Client: How does a binder cover a greasy patch bordered by glutamates while also satisfying the backbone of an exposed strand edge? That is the problem at this site on the addiction module toxin RelE from Brevundimonas.

The target sequence is: MKVVLTRLAESDLAQSGDWIARDNPRAAGRGIESALTECESLSANAERYPRIGFADLRKRPFGDYVIFYRVTDRVEIIRVLHAARDWASLLGDAQ

The starting minibinder, of 88 residues, is: MPGELVDVKTWHHGMRLMMANIPMFRAVFADVLARDPEDEDELDRVLLEVIKEKSAEAGAGFDDDDHTAAHRALLPFARRAWRQKLAQ

Predicted complex (target, then binder):
């Protein structure tokens, strides 16, 4: 199953800042690559993880982050957010 | 909201290229920002041009797929930095 990133997910990955200019760019780059590897693993495991609040939206935690995605004819990565953040506000449905 | 979706494998490949060629991509990033693109379309076009120029100068052996992957993965970081520069 194909795994694709939304623009918001790309922006989330880029919020690590200008990793390539940092004193230790390899460590920052490895963090981003680890997140991409977890996203790719959903090609085989997408329906294993629980839905959240909305019908087809699911979450997959890894390390200090959570991958929010949905499954259509493909896996669509919606957000990649720090686990401590209030994910409910991401959905725009917070009551 | 309409948005262009990108294959995660393409983005991942671009990240691997950047991690393998950090000095070159630092030069790409600095050159693109120094050109002061006027809008996002120009930023997008200039970024790809500079990737091609710097990779050729470095003898990196990039093919068209490598250029595309690096371009796609670097672009969100370049947009963020460019917007911050505009806000000055």
């Amino acid at each position: 199953m194909k795994v694709v990133l939304t623009r918001l997910a790309e922006s989330d990955l880029a919020q690590s800042g200008d990793w390539i200019a940092r004193d230790n760019p390899r460590a920052a780059g490895r963090g981003i690559e680890s997140a991409l590897t977890e996203c790719e693993s959903l090609s085989a495991n997408a329906e294993r993880y629980p839905r959240i609040g909305f019908a087809d939206l699911r979450k997959r935690p890894f390390g200090d982050y959570v991958i929010f995605y949905r499954v259509t004819d493909r896996v669509e990565i919606i957000r990649v957010l720090h686990a401590a953040r209030d994910w409910a506000s991401l959905l725009g449905d917070a009551q | 909201m309409p948005g262009e979706l990108v294959d995660v494998k393409t983005w991942h490949h671009g990240m691997r290229l950047m991690m393998a060629n950090i000095p070159m991509f630092r030069a790409v990033f600095a050159d693109v920002l120094a050109r002061d693109p006027e809008d996002e379309d120009e930023l997008d076009r200039v970024l790809l041009e500079v990737i091609k120029e710097k990779s050729a100068e470095a003898g990196a052996g990039f093919d068209d797929d490598d250029h595309t992957a690096a371009h796609r993965a670097l672009l969100p970081f370049a947009r963020r930095a460019w917007r911050q520069k505009l806000a000055q």

Consultant: Every structure and binding outcome here comes from computation, not measurement. Each variant is built on, and compared with, the incumbent, meaning the best design so far. Replacements are always in the binder.

Client: What does W11F do to affinity for the target?

Consultant: It raises predicted affinity and becomes the incumbent. In the binder's first helix, phenylalanine keeps tryptophan's contacts with target L5, L13 and L36 but gives up a hydrogen bond to E10. The smaller ring probably fits this hydrophobic patch better.

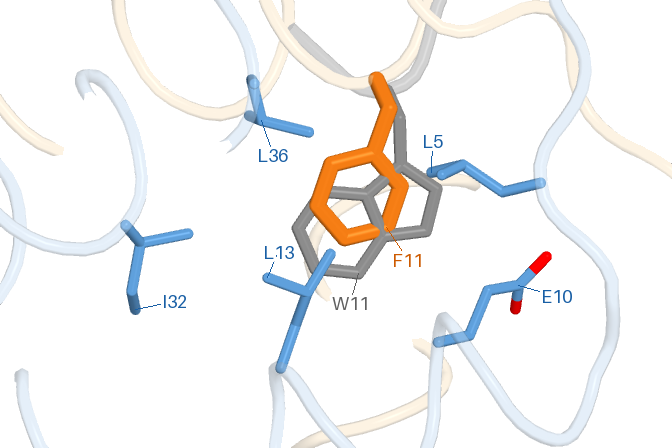
W11F beside target L5, E10, L13, I32 and L36, with the old side chain gray, the new one orange and target residues blue. In every panel, a dashed line is a polar contact in that particular model; the discussion ignores those that don't recur across predictions.

Client: Is F11N likely to make the binder stickier?

Consultant: No, it is predicted to be far less sticky. Asparagine hydrogen-bonds to target E10 but loses L13, suggesting that nonpolar coverage matters more here than that bond.

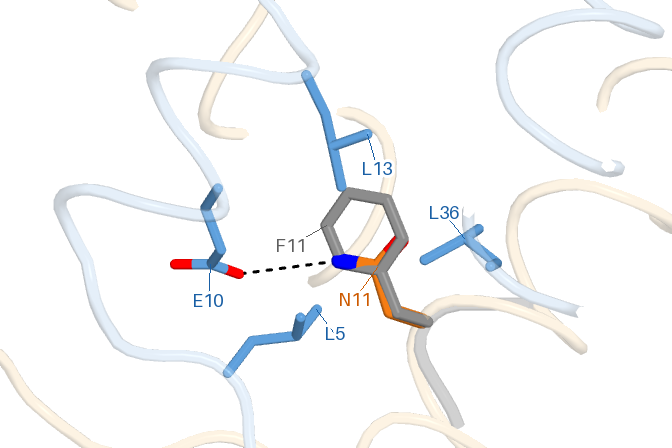
F11N beside target L5, E10, L13 and L36.

Client: Could F77N give a tighter hold?

Consultant: No, the modelled hold is looser. From the binder's fourth helix, phenylalanine rests against target L13, A14, W19 and I32. Asparagine only grazes the surface, presumably leaving that patch poorly covered.

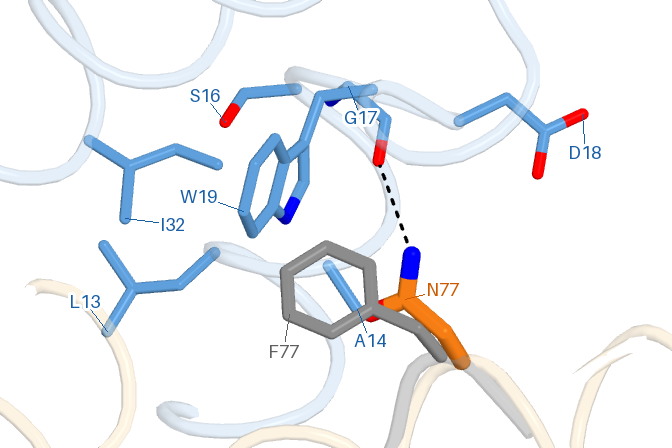
F77N with target residues including L13, A14, W19 and I32.

Client: How would you classify V8L with M15Q and F77S?

Consultant: Strongly affinity-reducing, by prediction. Leucine trades target L36 for C39, glutamine brings a polar group against W19 and I32, and serine keeps only A14 of the ring's partners. New hydrogen bonds apparently fail to repay the lost hydrophobic contact, though the blame cannot be divided.

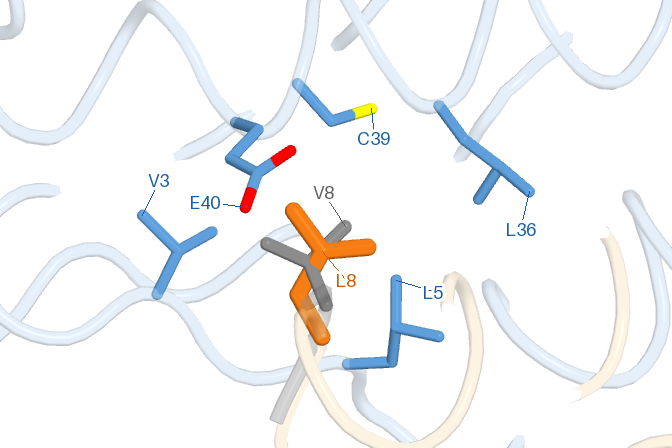
V8L beside target V3, L5, L36, C39 and E40.

Client: What do F11Y, H12Y and M15Q do to affinity?

Consultant: They lower computed affinity sharply. Binder Y11 keeps phenylalanine's partners, but Y12 loses histidine's hydrogen bonds to target E33 and E40, and glutamine again sits among hydrophobic residues. Either could contribute.

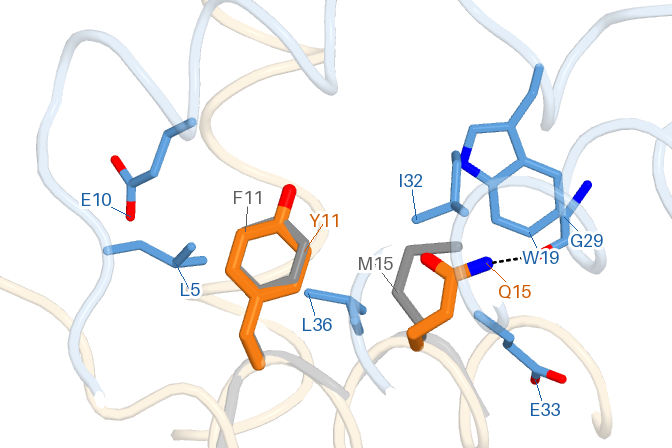
M15Q and F11Y with target residues including L5, E10, W19 and L36.

Client: Are V6T, M15F and R26Q likely to add stickiness?

Consultant: No, it is expected to stay about the same. Threonine adds a hydrogen bond to target E10, phenylalanine retains methionine's partners, and glutamine loses the bond to target R22's backbone. Gains and losses may cancel, and the incumbent stays.

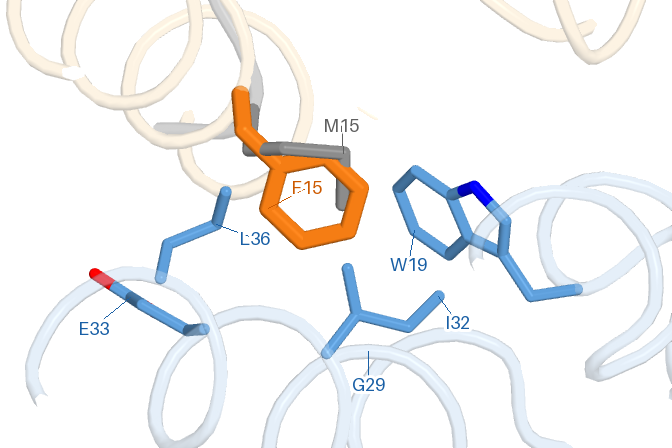
M15F beside target W19, G29, I32, E33 and L36.

Client: Could D7M, A20D and P76H tighten the hold?

Consultant: No, the predicted hold is far looser. The first two leave their contacts much as before. Histidine adds a hydrogen bond to target E10, but the neighbouring binder F77 loses target L13, so disturbed packing is one possibility.

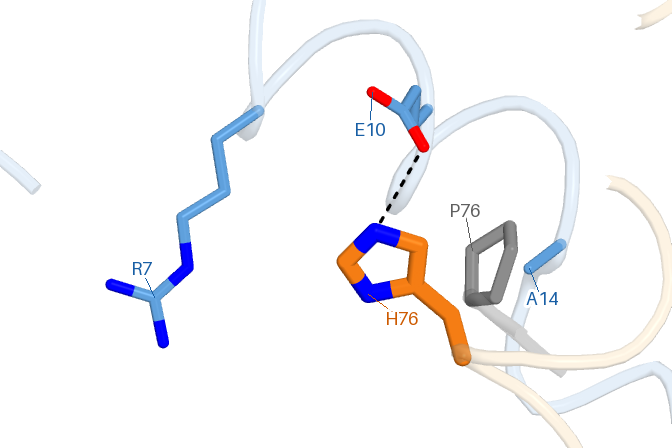
P76H beside target R7, E10 and A14.

Client: How does P76Y alone classify?

Consultant: Strongly affinity-reducing in the model. Tyrosine keeps proline's contact with target E10 and hydrogen-bonds to R7, yet contacts with target L36, G29 and A14 are lost elsewhere. Compact proline may let the binder seat more closely.

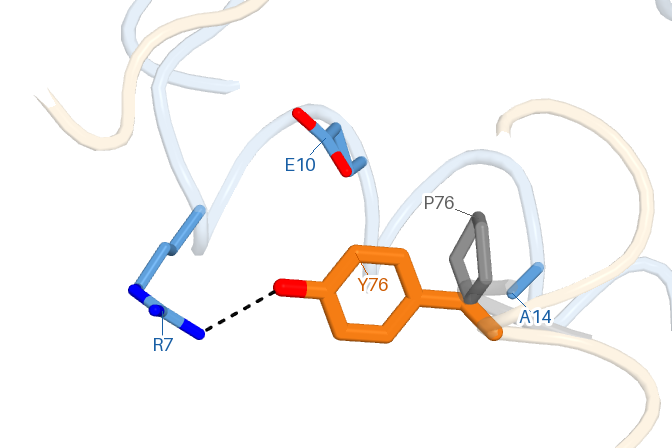
P76Y beside target R7, E10 and A14.

Client: What happens to affinity with E4H, F11I and R80Q?

Consultant: It is predicted to fall. Histidine only brushes the target, isoleucine misses target L13, and glutamine loses arginine's hydrogen bond to target Q15. Their separate costs are unknown.

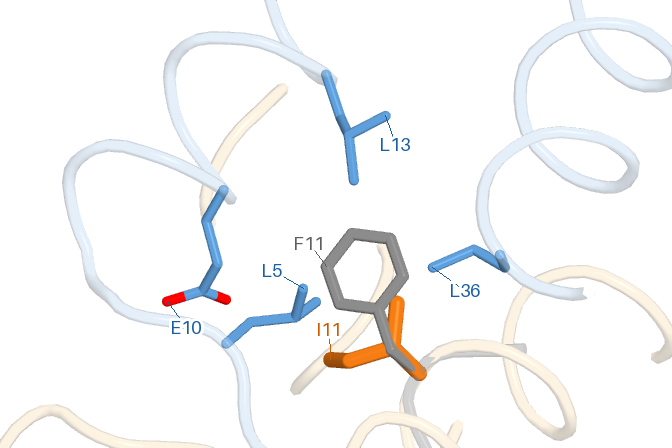
F11I beside target L5, E10, L13 and L36.

Client: Is a variant with V8N, F11L and M19Y likely to be stickier?

Consultant: No, far less sticky, as modelled. Leucine loses target L13, and tyrosine loses W19 and R30. Asparagine hydrogen-bonds to target E40 while binder H12 lets go of it, perhaps through competition.

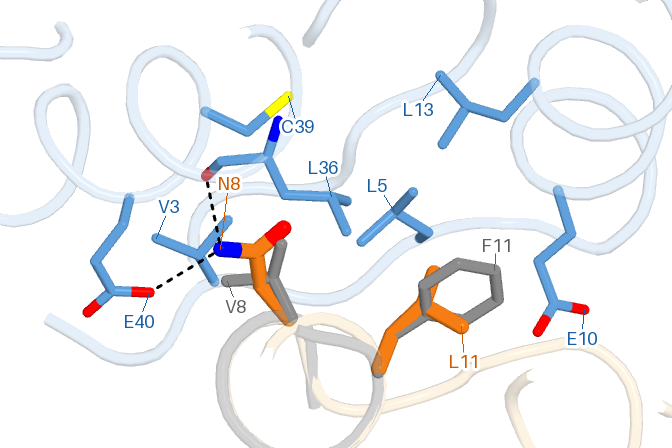
V8N and F11L with target residues including L5, L13, L36 and E40.

Client: Could V8L by itself tighten the hold?

Consultant: No, the computed hold loosens. At the start of the binder's first helix, the backbone bond to target V3 survives, but the side chain shifts from target L36 to C39. Shorter, beta-branched valine seems the better shape.

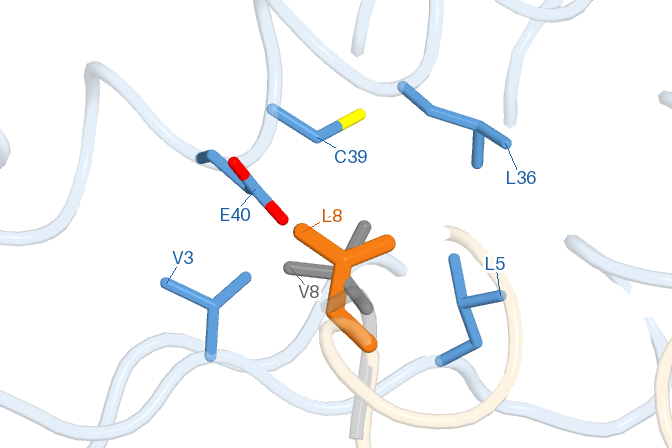
V8L beside target V3, L5, L36, C39 and E40.

Client: Where do you place D7Q with H12F and M19S?

Consultant: Strongly affinity-reducing, by prediction. Glutamine loses target K2, phenylalanine cannot make histidine's hydrogen bonds to target E33 and E40, and serine keeps only G29 of methionine's partners. Polar and nonpolar contacts vanish together.

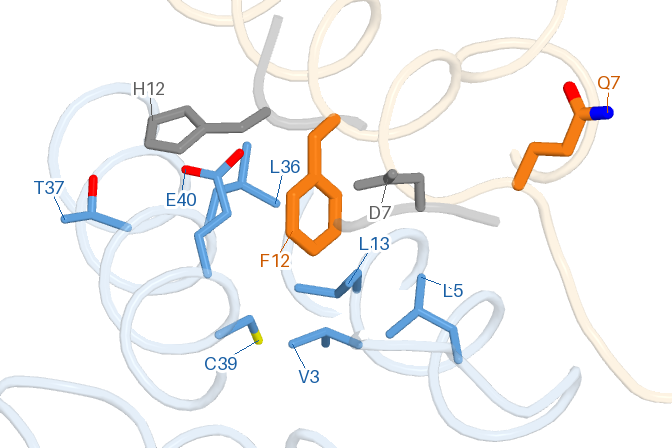
H12F and D7Q with target residues including L5, L36, C39 and E40.

Client: What does E4K do to affinity?

Consultant: Nothing meaningful; predicted affinity holds steady. This loop glutamate only skims target E10, and lysine finds no lasting partner.

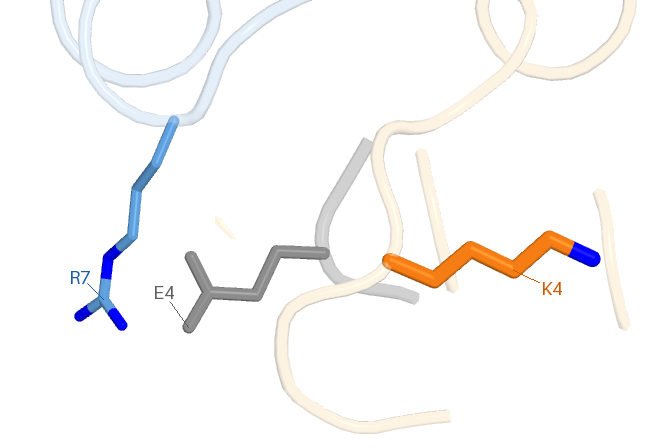
E4K near target R7.

Client: Are L5V, V8L and F11W likely to make it stickier?

Consultant: No, it is expected to be less sticky. Valine preserves contact with target V4 and T6, leucine again trades L36 for C39, and tryptophan regains its bond to E10. Binder L8 and W11 each also fare worse in single comparisons.

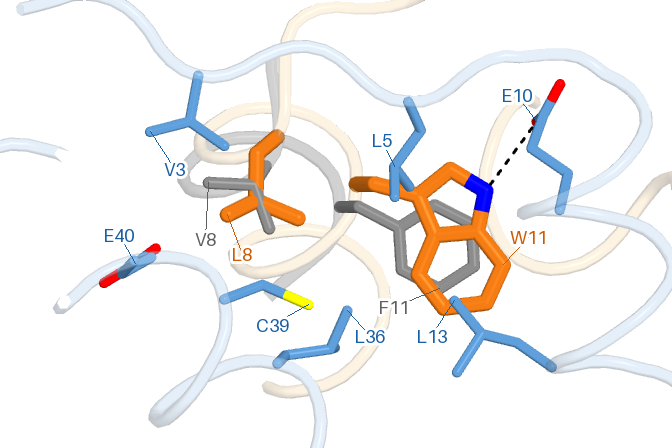
V8L and F11W with target residues including L5, E10, L36 and C39.

Client: Could E4R give a tighter hold?

Consultant: No, the modelled hold stays similar. Like lysine, arginine makes no persistent target contact, so charge in this spot seems unimportant.

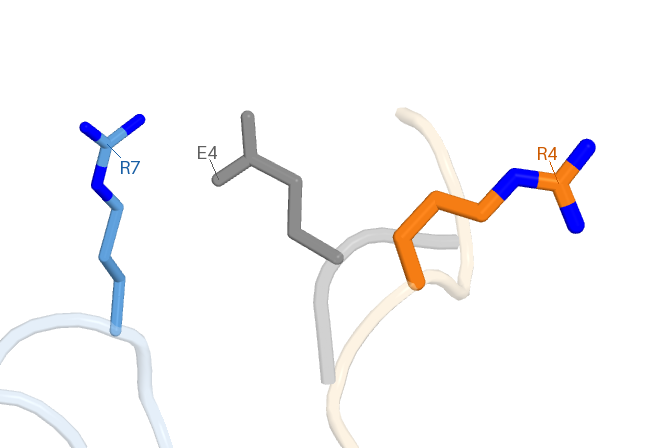
E4R near target R7.

Client: How would you classify M1S, L5T and V6T together?

Consultant: Affinity-enhancing in the prediction, making this the new incumbent. Position 1 has no stable contact either way. On the binder's strand, T5 touches target V4 and L5, where leucine touches V4 and T6. Binder T6 keeps its backbone pairing with target L5 and adds a hydrogen bond to E10. Threonine suits strands and offers a hydroxyl, which may help, but no replacement is isolated.

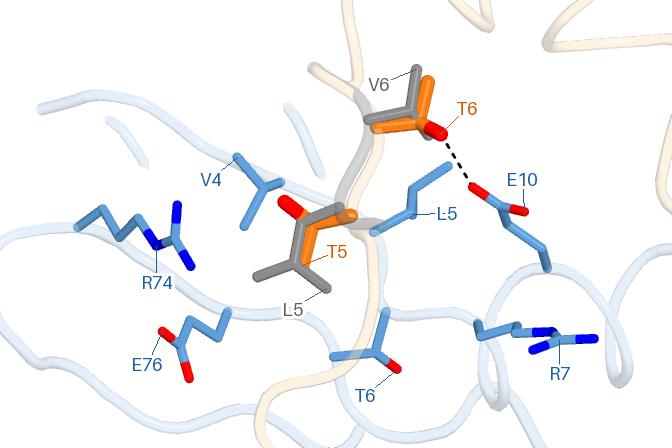
L5T and V6T with target residues including V4, L5, T6 and E10.

Client: What do T6I, D7E and P76F do to affinity?

Consultant: They lower predicted affinity greatly, despite glutamate's new salt bridge to target K2. Isoleucine forfeits the hydrogen bond to target E10, phenylalanine adds bulk against R7, and binder F11 loses target E10 and L13. This echoes P76Y without proving a shared cause.

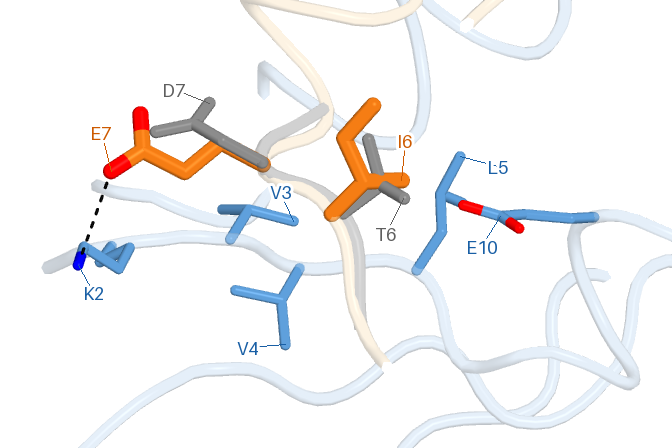
T6I and D7E beside target K2, V3, V4, L5 and E10.

Client: Are D7Y, M19H and R80S likely to add stickiness?

Consultant: No, the prediction is less sticky. Tyrosine adds target V4, and position 80 remains marginal, but histidine loses methionine's contacts with target W19, G29, R30 and E33. Binder H12 and R16 also lose their polar links to target E33, plausibly adding to the cost.

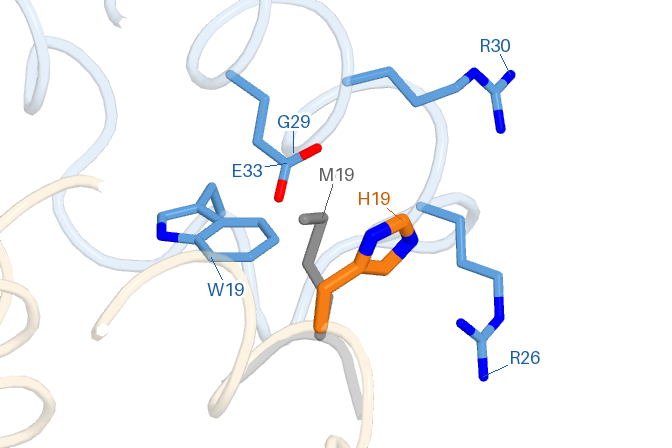
M19H beside target W19, R26, G29, R30 and E33.

Client: Could A20Q tighten the hold?

Consultant: No, the computed hold stays similar. Neither side chain at this first-helix position engages the target consistently, and the incumbent stays.

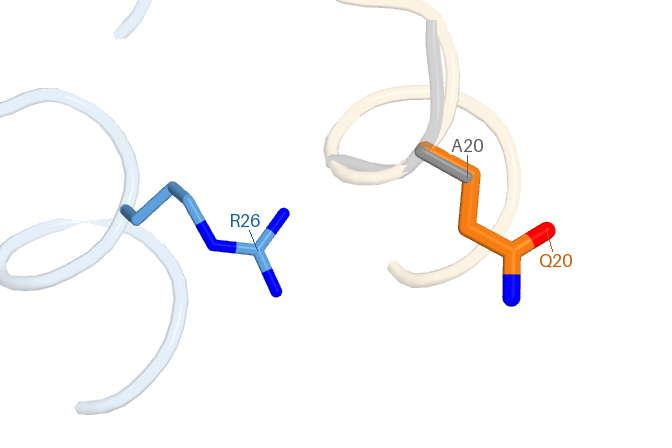
A20Q near target R26.

Client: Which design is best overall?

Consultant: The one carrying M1S, L5T, V6T and W11F. It is predicted to bind far better than the start, with a confidently modelled interface.

Its sequence is: SPGETTDVKTFHHGMRLMMANIPMFRAVFADVLARDPEDEDELDRVLLEVIKEKSAEAGAGFDDDDHTAAHRALLPFARRAWRQKLAQ

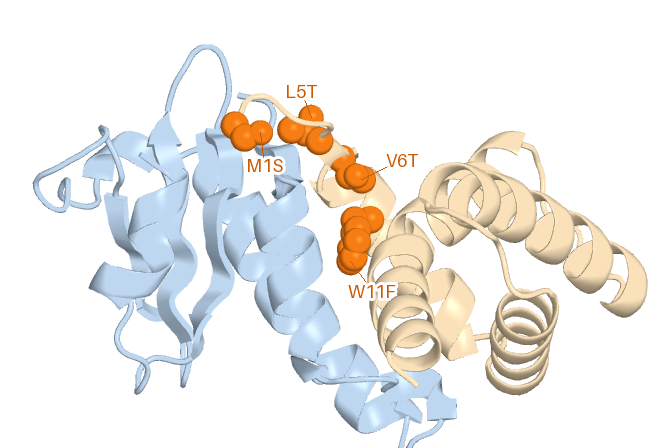
The final complex, with the target pale blue, the binder pale orange and side chains that differ from the start as orange spheres.

Client: So what does this target want from a binder?

Consultant: The predictions favor phenylalanine at binder positions 11 and 77, covering target L5, L13, W19, I32 and L36, with compact V8 and P76 in the binder alongside. Positions 6 and 8 pair with the target's strand backbone. On the weaker evidence of combined replacements, they also favor threonines at 5 and 6, nonpolar side chains at 15 and 19, and histidine at 12 bridging target E33 and E40. Positions 4 and 20 appear tolerant. They disfavor small polar residues in place of either phenylalanine, leucine at 8 and aromatic rings at 76, even when the replacement brings a new hydrogen bond.